Reshaping a minibinder against a Bacteroidota DUF4352 protein

A phenylalanine on one of the target's strands offers an aromatic ring in a site otherwise rich in charged and polar side chains. The target is a DUF4352 domain-containing protein from Bacteroidota, and the binder is a helical minibinder of 66 residues.

Target sequence: MKKISLIAIFSASLFVLSCKPKTGSNESADSKKDSTATQQTASPTTATPPATTTPANAPKTYTVTFTPDTAILGKKQEAAIKVTPVGATDLSDPDGKSQGIELTFKVTLTNKNKIGGNSIGVAPSDFRLVLDNNTSISQASGSYVSAEPESTKESEVITYRIPAGAKPKALNLFYDETRATVQVSLK

Starting design: SYEQRYQDHMRELLQLERRARERMARGERGPPENDREQMLYLLNKMRRIRPEADELYRYFYQNYLQ

Predicted complex (target, then binder):
Amino acid sequence: MKKISLIAIFSASLFVLSCKPKTGSNESADSKKDSTATQQTASPTTATPPATTTPANAPKTYTVTFTPDTAILGKKQEAAIKVTPVGATDLSDPDGKSQGIELTFKVTLTNKNKIGGNSIGVAPSDFRLVLDNNTSISQASGSYVSAEPESTKESEVITYRIPAGAKPKALNLFYDETRATVQVSLK
Amino acid sequence: SYEQRYQDHMRELLQLERRARERMARGERGPPENDREQMLYLLNKMRRIRPEADELYRYFYQNYLQ
Repeated sequence: MKKISLIAIFSASLFVLSCKPKTGSNESADSKKDSTATQQTASPTTATPPATTTPANAPKTYTVTFTPDTAILGKKQEAAIKVTPVGATDLSDPDGKSQGIELTFKVTLTNKNKIGGNSIGVAPSDFRLVLDNNTSISQASGSYVSAEPESTKESEVITYRIPAGAKPKALNLFYDETRATVQVSLK
Repeated sequence: SYEQRYQDHMRELLQLERRARERMARGERGPPENDREQMLYLLNKMRRIRPEADELYRYFYQNYLQ
């Protein structure tokens, strides 16, 4: 067994906002009538307007459209494949400079083989994302999906990291000797 | 191209290996069933492109797929 050293397993970020705004402490004054102390705990004015404001520095998101969002693939047309967008979000460093776009989607695979036939599968590396600068990239992460005959399965998310200055244009899917191209639009 | 697809499959396979090694470093037995199925899928695709992937297949089988 070869030990892999070095790991910072960074779990989901749980942000602890222990920032305590000024906690109103009671000021006790003497029991005199001259309390000019300003009791700040009583805000009789309802200065609580409806809080409907979105933070100004929230990450920009996009609506993703795949066209077409389905394809039939395989030499016997055994694979019906649907791509479903999950989202697209600008990646920004702490200074607010864009570092690109994170695009995520899911795959739904239907195996059209009859019972007794073969299972089929699709891996994230069966896709490539084409950018508007005519280069293409492979996925950053994703999961494999497989389906038994006459069944339908949905993958976990597949993620692409698009470099700054580029936009997605098309998603190519390869299934054995067949392929499909899906146009990608961000709004 | 077949070469680019081979390299894409290799990159994905190496990500799965890294995940498996991290689990084993924590004392777990190895990759979960879905990851093993994915490793086998990728290795079979790669063997169809390059016969040299037979050695890689054997390495993965001995270390992760038994």

All structures and binding changes here are computed predictions, not measurements.

On the binder's first helix, R5 rests against that phenylalanine, target F174. Binder Q4 and D8 engage target R128, while binder H9 and E12 hydrogen-bond to target S125. On the second helix, Q38 and Y41 lie against target Y144, and K45 and R48 form salt bridges with target D176. Each trial makes a pair of swaps in the best design so far.

Trial 1. Once R5Y and Q38D are in the sequence, affinity is predicted to be much lower. Binder R5 and Q38 touch target F174 and Y144 beforehand, and the variant has no reliable placement. A short, charged aspartate may cover a ring less well than glutamine, but this pair cannot show which swap is responsible. Neither is kept.

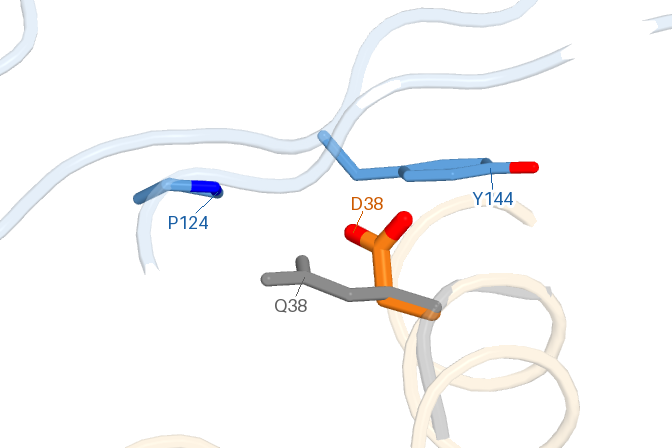
Q38D near target P124 and Y144, overlaid on the earlier pose, with the old side chain gray, the new one orange and target residues blue. Throughout, dashed lines are the polar contacts of just the one model drawn; some don't hold up in repeat predictions, and the text doesn't count them.

Trial 2. Here R21K and Q38K sharply lower predicted binding. The binder no longer docks convincingly, so both are dropped. Binder R21 has no lasting contact with the target, and lysine preserves its charge. Suspicion therefore falls mainly on replacing the neutral glutamine beside target Y144.

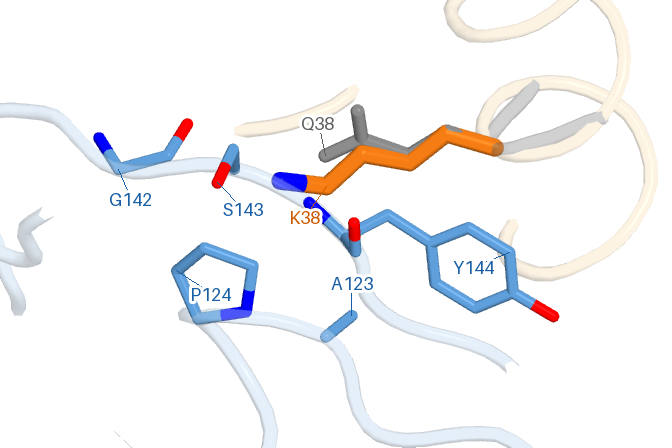
Q38K overlaid on the earlier pose, near target A123, P124 and Y144.

Trial 3. Following R5E and Y41L, this binder is predicted to bind the target far more weakly. Binder Y41 lies across target G121, A123 and Y144 and hydrogen-bonds to D126, a bond that a leucine side chain cannot make. R5E also reverses a charge beside target F174. Either change could explain the uncertain docking, and the starting design stays.

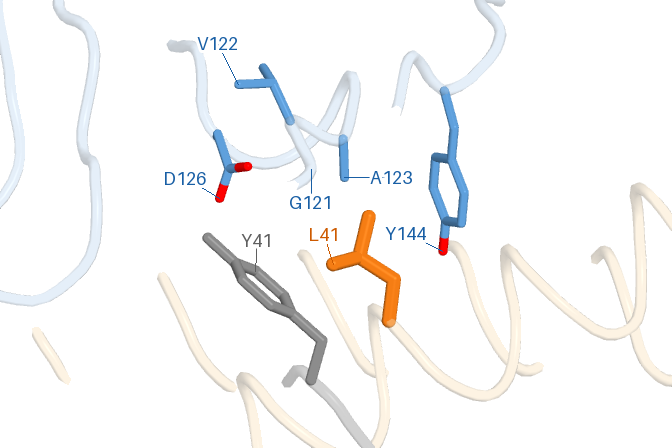
Y41L with target G121, A123, D126 and Y144.

Trial 4. With E12K and E37R in place, the binder is predicted to fall far short of the best design so far. Binder E12 hydrogen-bonds to target Q139 and to both the backbone and side chain of S125, whereas E37 only grazes target Y144 and S146. Lysine cannot accept hydrogen bonds as a carboxylate does, making E12K the likelier reason that no clear pose emerges. Both swaps are discarded.

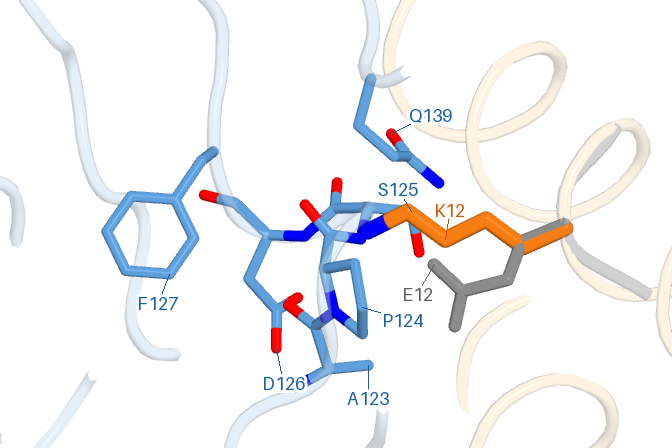
E12K overlaid on the earlier pose, near target P124, S125 and Q139.

Trial 5. Once E12I and L42P are in the sequence, expected affinity is far lower. Isoleucine removes the polar group that holds target S125. Binder L42 only brushes target A123 and S125, but proline may distort the second helix right next to Y41. No dependable structure is available to separate these explanations, and the pair is set aside.

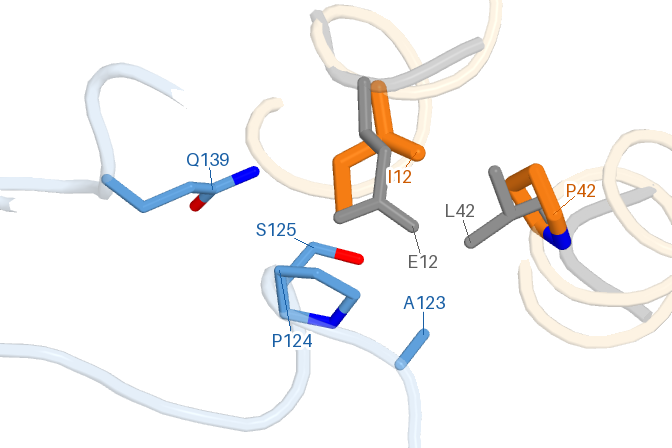
E12I and L42P overlaid on the earlier pose, near target A123, P124, S125 and Q139.

Trial 6. Here R5Y and N34F raise predicted binding. Where binder R5 touches only target F174, Y5 nestles against D126, F127, R128 and F174. Binder F34 leans on target Y144, which the asparagine hardly reaches. Broad rings plausibly suit both aromatic patches, though neither swap can take the credit alone. As the pose shifts, binder Y2 meets target F174, H9 meets target D126 and E37 hydrogen-bonds to target S146, while Q4 loses its hydrogen bond to target R128. R5Y also appears in trial 1, which now casts more suspicion on Q38D. This variant becomes the best design so far.

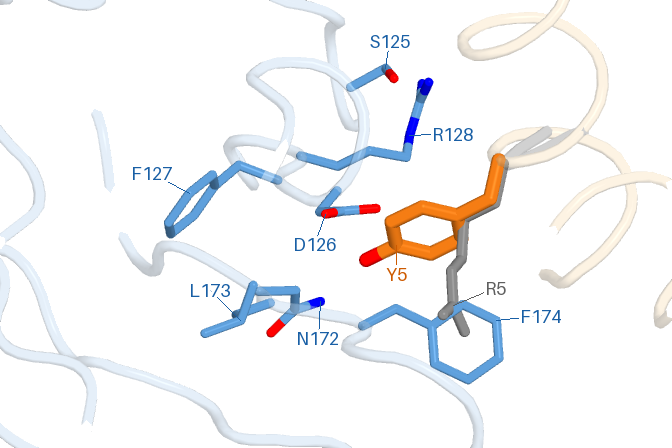
R5Y with target D126, F127, R128 and F174, the old binder overlaid on the new pose.

Trial 7. Following D8K and K45G, this binder is expected to hold the target much more weakly. Binder D8 forms a salt bridge with target R128, so lysine there would bring like charges together. Glycine removes binder K45's salt bridge to target D126 and its hydrogen bond to the F174 backbone, and may loosen the helix. The variant finds no settled position and is dropped.

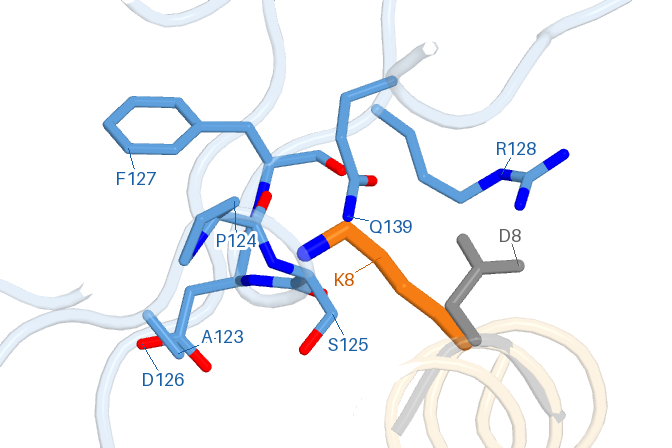
D8K overlaid on the earlier pose, near target S125, D126, R128 and Q139.

Trial 8. With Y5W and E12L in place, the modelled binder underperforms the best design so far by a wide margin. Tryptophan may be too bulky for the space between target D126, R128 and F174, and leucine gives up the hydrogen bonds to target S125. The docking is too uncertain to confirm either idea, and neither swap is kept.

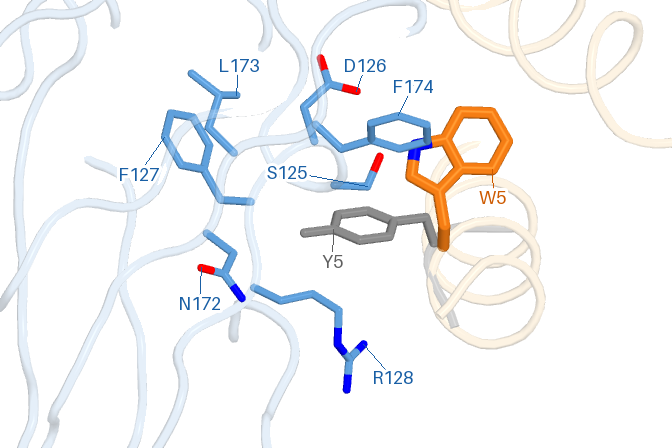
Y5W overlaid on the earlier pose, near target D126, F127, R128 and F174.

Trial 9. Once N44F and P51E are in the sequence, computed affinity is much lower. Neither binder N44, on the second helix, nor P51, on the third, touches the target consistently, yet the variant cannot be placed reliably. The contacts do not explain this result, although an effect on the binder's own fold is possible. The pair is discarded.

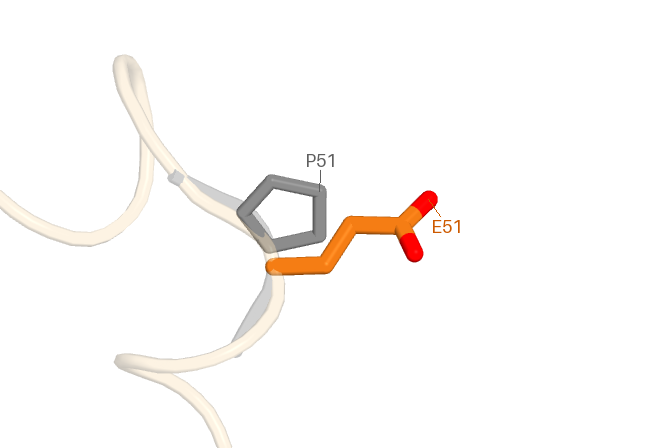
P51E overlaid on the earlier pose, with no target residue close enough to draw.

Trial 10. Here Y5R and Q38Y greatly lower predicted binding. Restoring arginine removes the ring that lies against target R128 and F174, while tyrosine at binder position 38 may crowd target Y144. The starting design docks with R5, so the reversion alone may not account for the lack of a credible pose. Binder Y5 and Q38 stay.

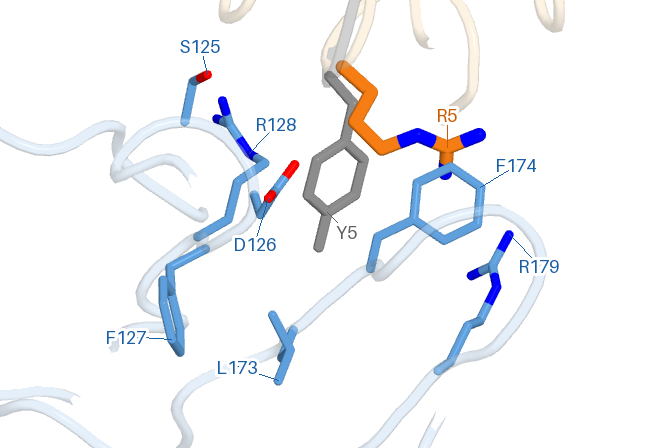
Y5R overlaid on the earlier pose, near target D126, R128, F174 and R179.

Trial 11. Following Y5D and E37D, this binder is predicted to bind far more weakly. Aspartate at binder position 5 trades a broad ring for a negative charge near target D126. E37D keeps its charge but shortens the side chain, perhaps too much to reach target Y144 and S146. No trustworthy arrangement appears, and both swaps are dropped.

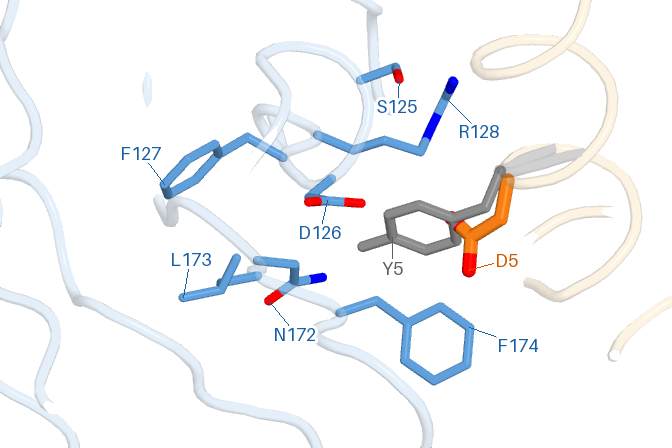
Y5D overlaid on the earlier pose, near target D126, F127, R128 and F174.

Trial 12. With Y5F and E12A in place, the binder is predicted to trail far behind the best design so far. Phenylalanine keeps the ring and loses only a hydroxyl, whereas alanine loses the whole carboxylate that bonds to target S125. That makes E12A the more plausible cause of the unresolved docking, without clearing Y5F. Neither is carried forward.

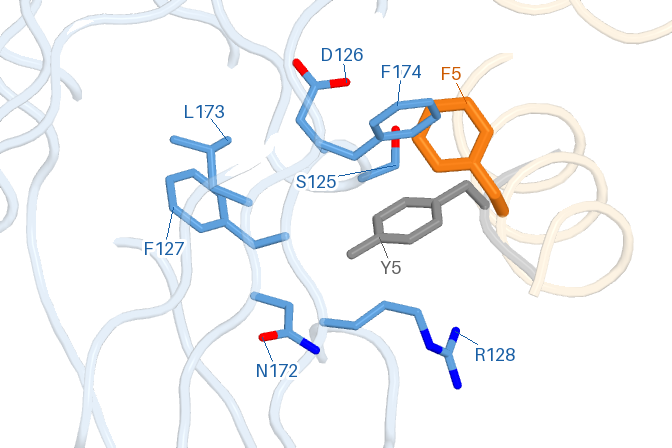
Y5F overlaid on the earlier pose, near target D126, F127, R128 and F174.

Trial 13. Once E12L and E37Y are in the sequence, affinity is expected to be far lower. The swaps remove the glutamates that hydrogen-bond to target S125 and S146, and the variant, lacking a clear pose, is set aside. Lysine, isoleucine, leucine and alanine at binder position 12 all accompany large losses. This suggests that target S125 favors a hydrogen-bond acceptor, although each comes with a second swap.

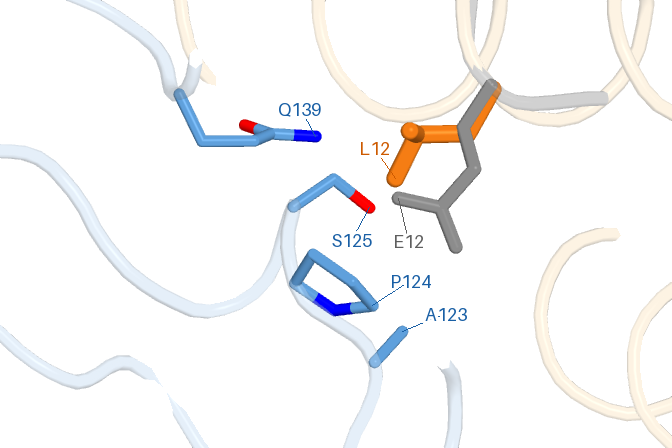
E12L overlaid on the earlier pose, near target P124, S125 and Q139.

Trial 14. Here Q4E and Y5R steeply lower modelled binding. Binder Q4 rests on target R128, where a glutamate might seem welcome, but arginine at position 5 removes the ring and puts a positive charge near that same residue. As in trial 10, no convincing complex forms, which is consistent with this design relying on Y5. Both swaps are discarded.

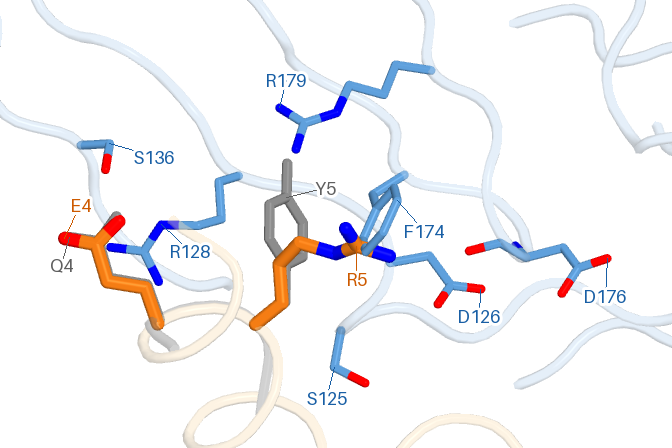
Y5R and Q4E overlaid on the earlier pose, near target D126, R128, S136 and F174.

Trial 15. Following Y2D and R48L, this binder is predicted to bind the target more strongly. Binder Y2 lies against target F174 and R179, whereas D2 forms a salt bridge with R179. Binder L48 gives up the arginine's salt bridge to target D176 and instead rests against E177. The pose shifts, letting binder D8 hydrogen-bond to target S138 and binder K45 settle against target D176. The gain may come from the new charge pair, the leucine's packing or the shift itself. Both swaps are kept.

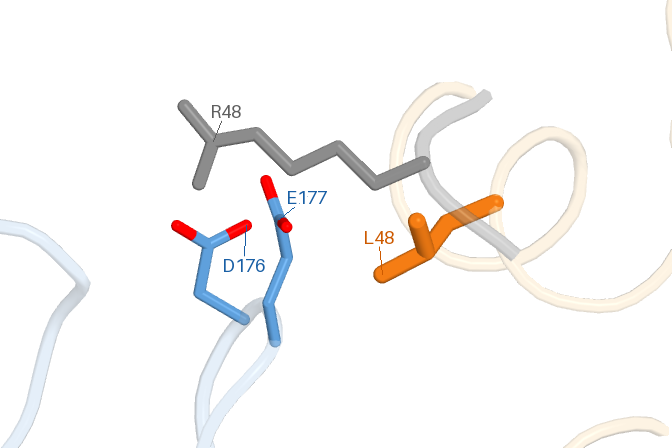
R48L with target D176 and E177.

The best design overall comes from trial 15. It carries Y2D, R5Y, N34F and R48L, has a confidently modelled interface, and is predicted to bind far better than the starting design.

Final design: SDEQYYQDHMRELLQLERRARERMARGERGPPEFDREQMLYLLNKMRLIRPEADELYRYFYQNYLQ

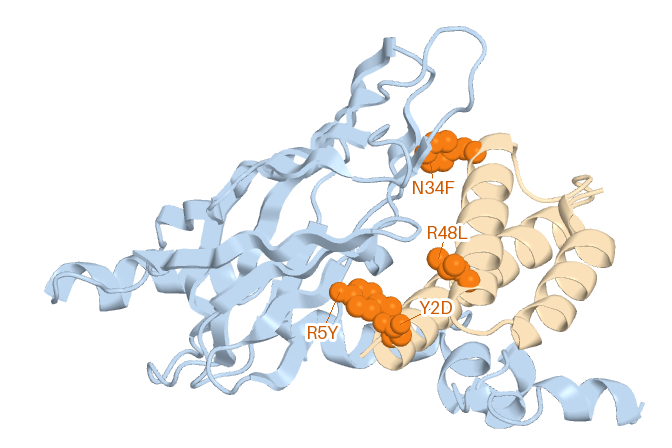
The whole final complex, with the target pale blue, the binder pale orange and the side chains changed by Y2D, R5Y, N34F and R48L as orange spheres.

The predictions favor a binder that covers both of the target's aromatic patches. At target F174, that means tyrosine at binder position 5, supported by I49 and the long side chain of K45. At target Y144, it means rings at binder positions 34 and 41, alongside E37 and Q38.

Around these patches, the predictions favor matched polar partners: acidic side chains at binder positions 2 and 8 for target R179 and R128, lysine at 45 for target D126, and glutamate at 37 for target S146. Binder H9 and E12 supply the hydrogen bonds to target S125. Position 48 needs no salt bridge, at least when leucine there accompanies D2.

Because every swap comes in a pair, the warnings are inferences. The predictions argue against replacing binder E12 or Q38, removing the tyrosines at 5 and 41, reversing the charge that faces target R128, and putting proline or glycine into the contact stretch of the second helix. They also suggest caution with positions outside the interface, such as binder N44 and P51.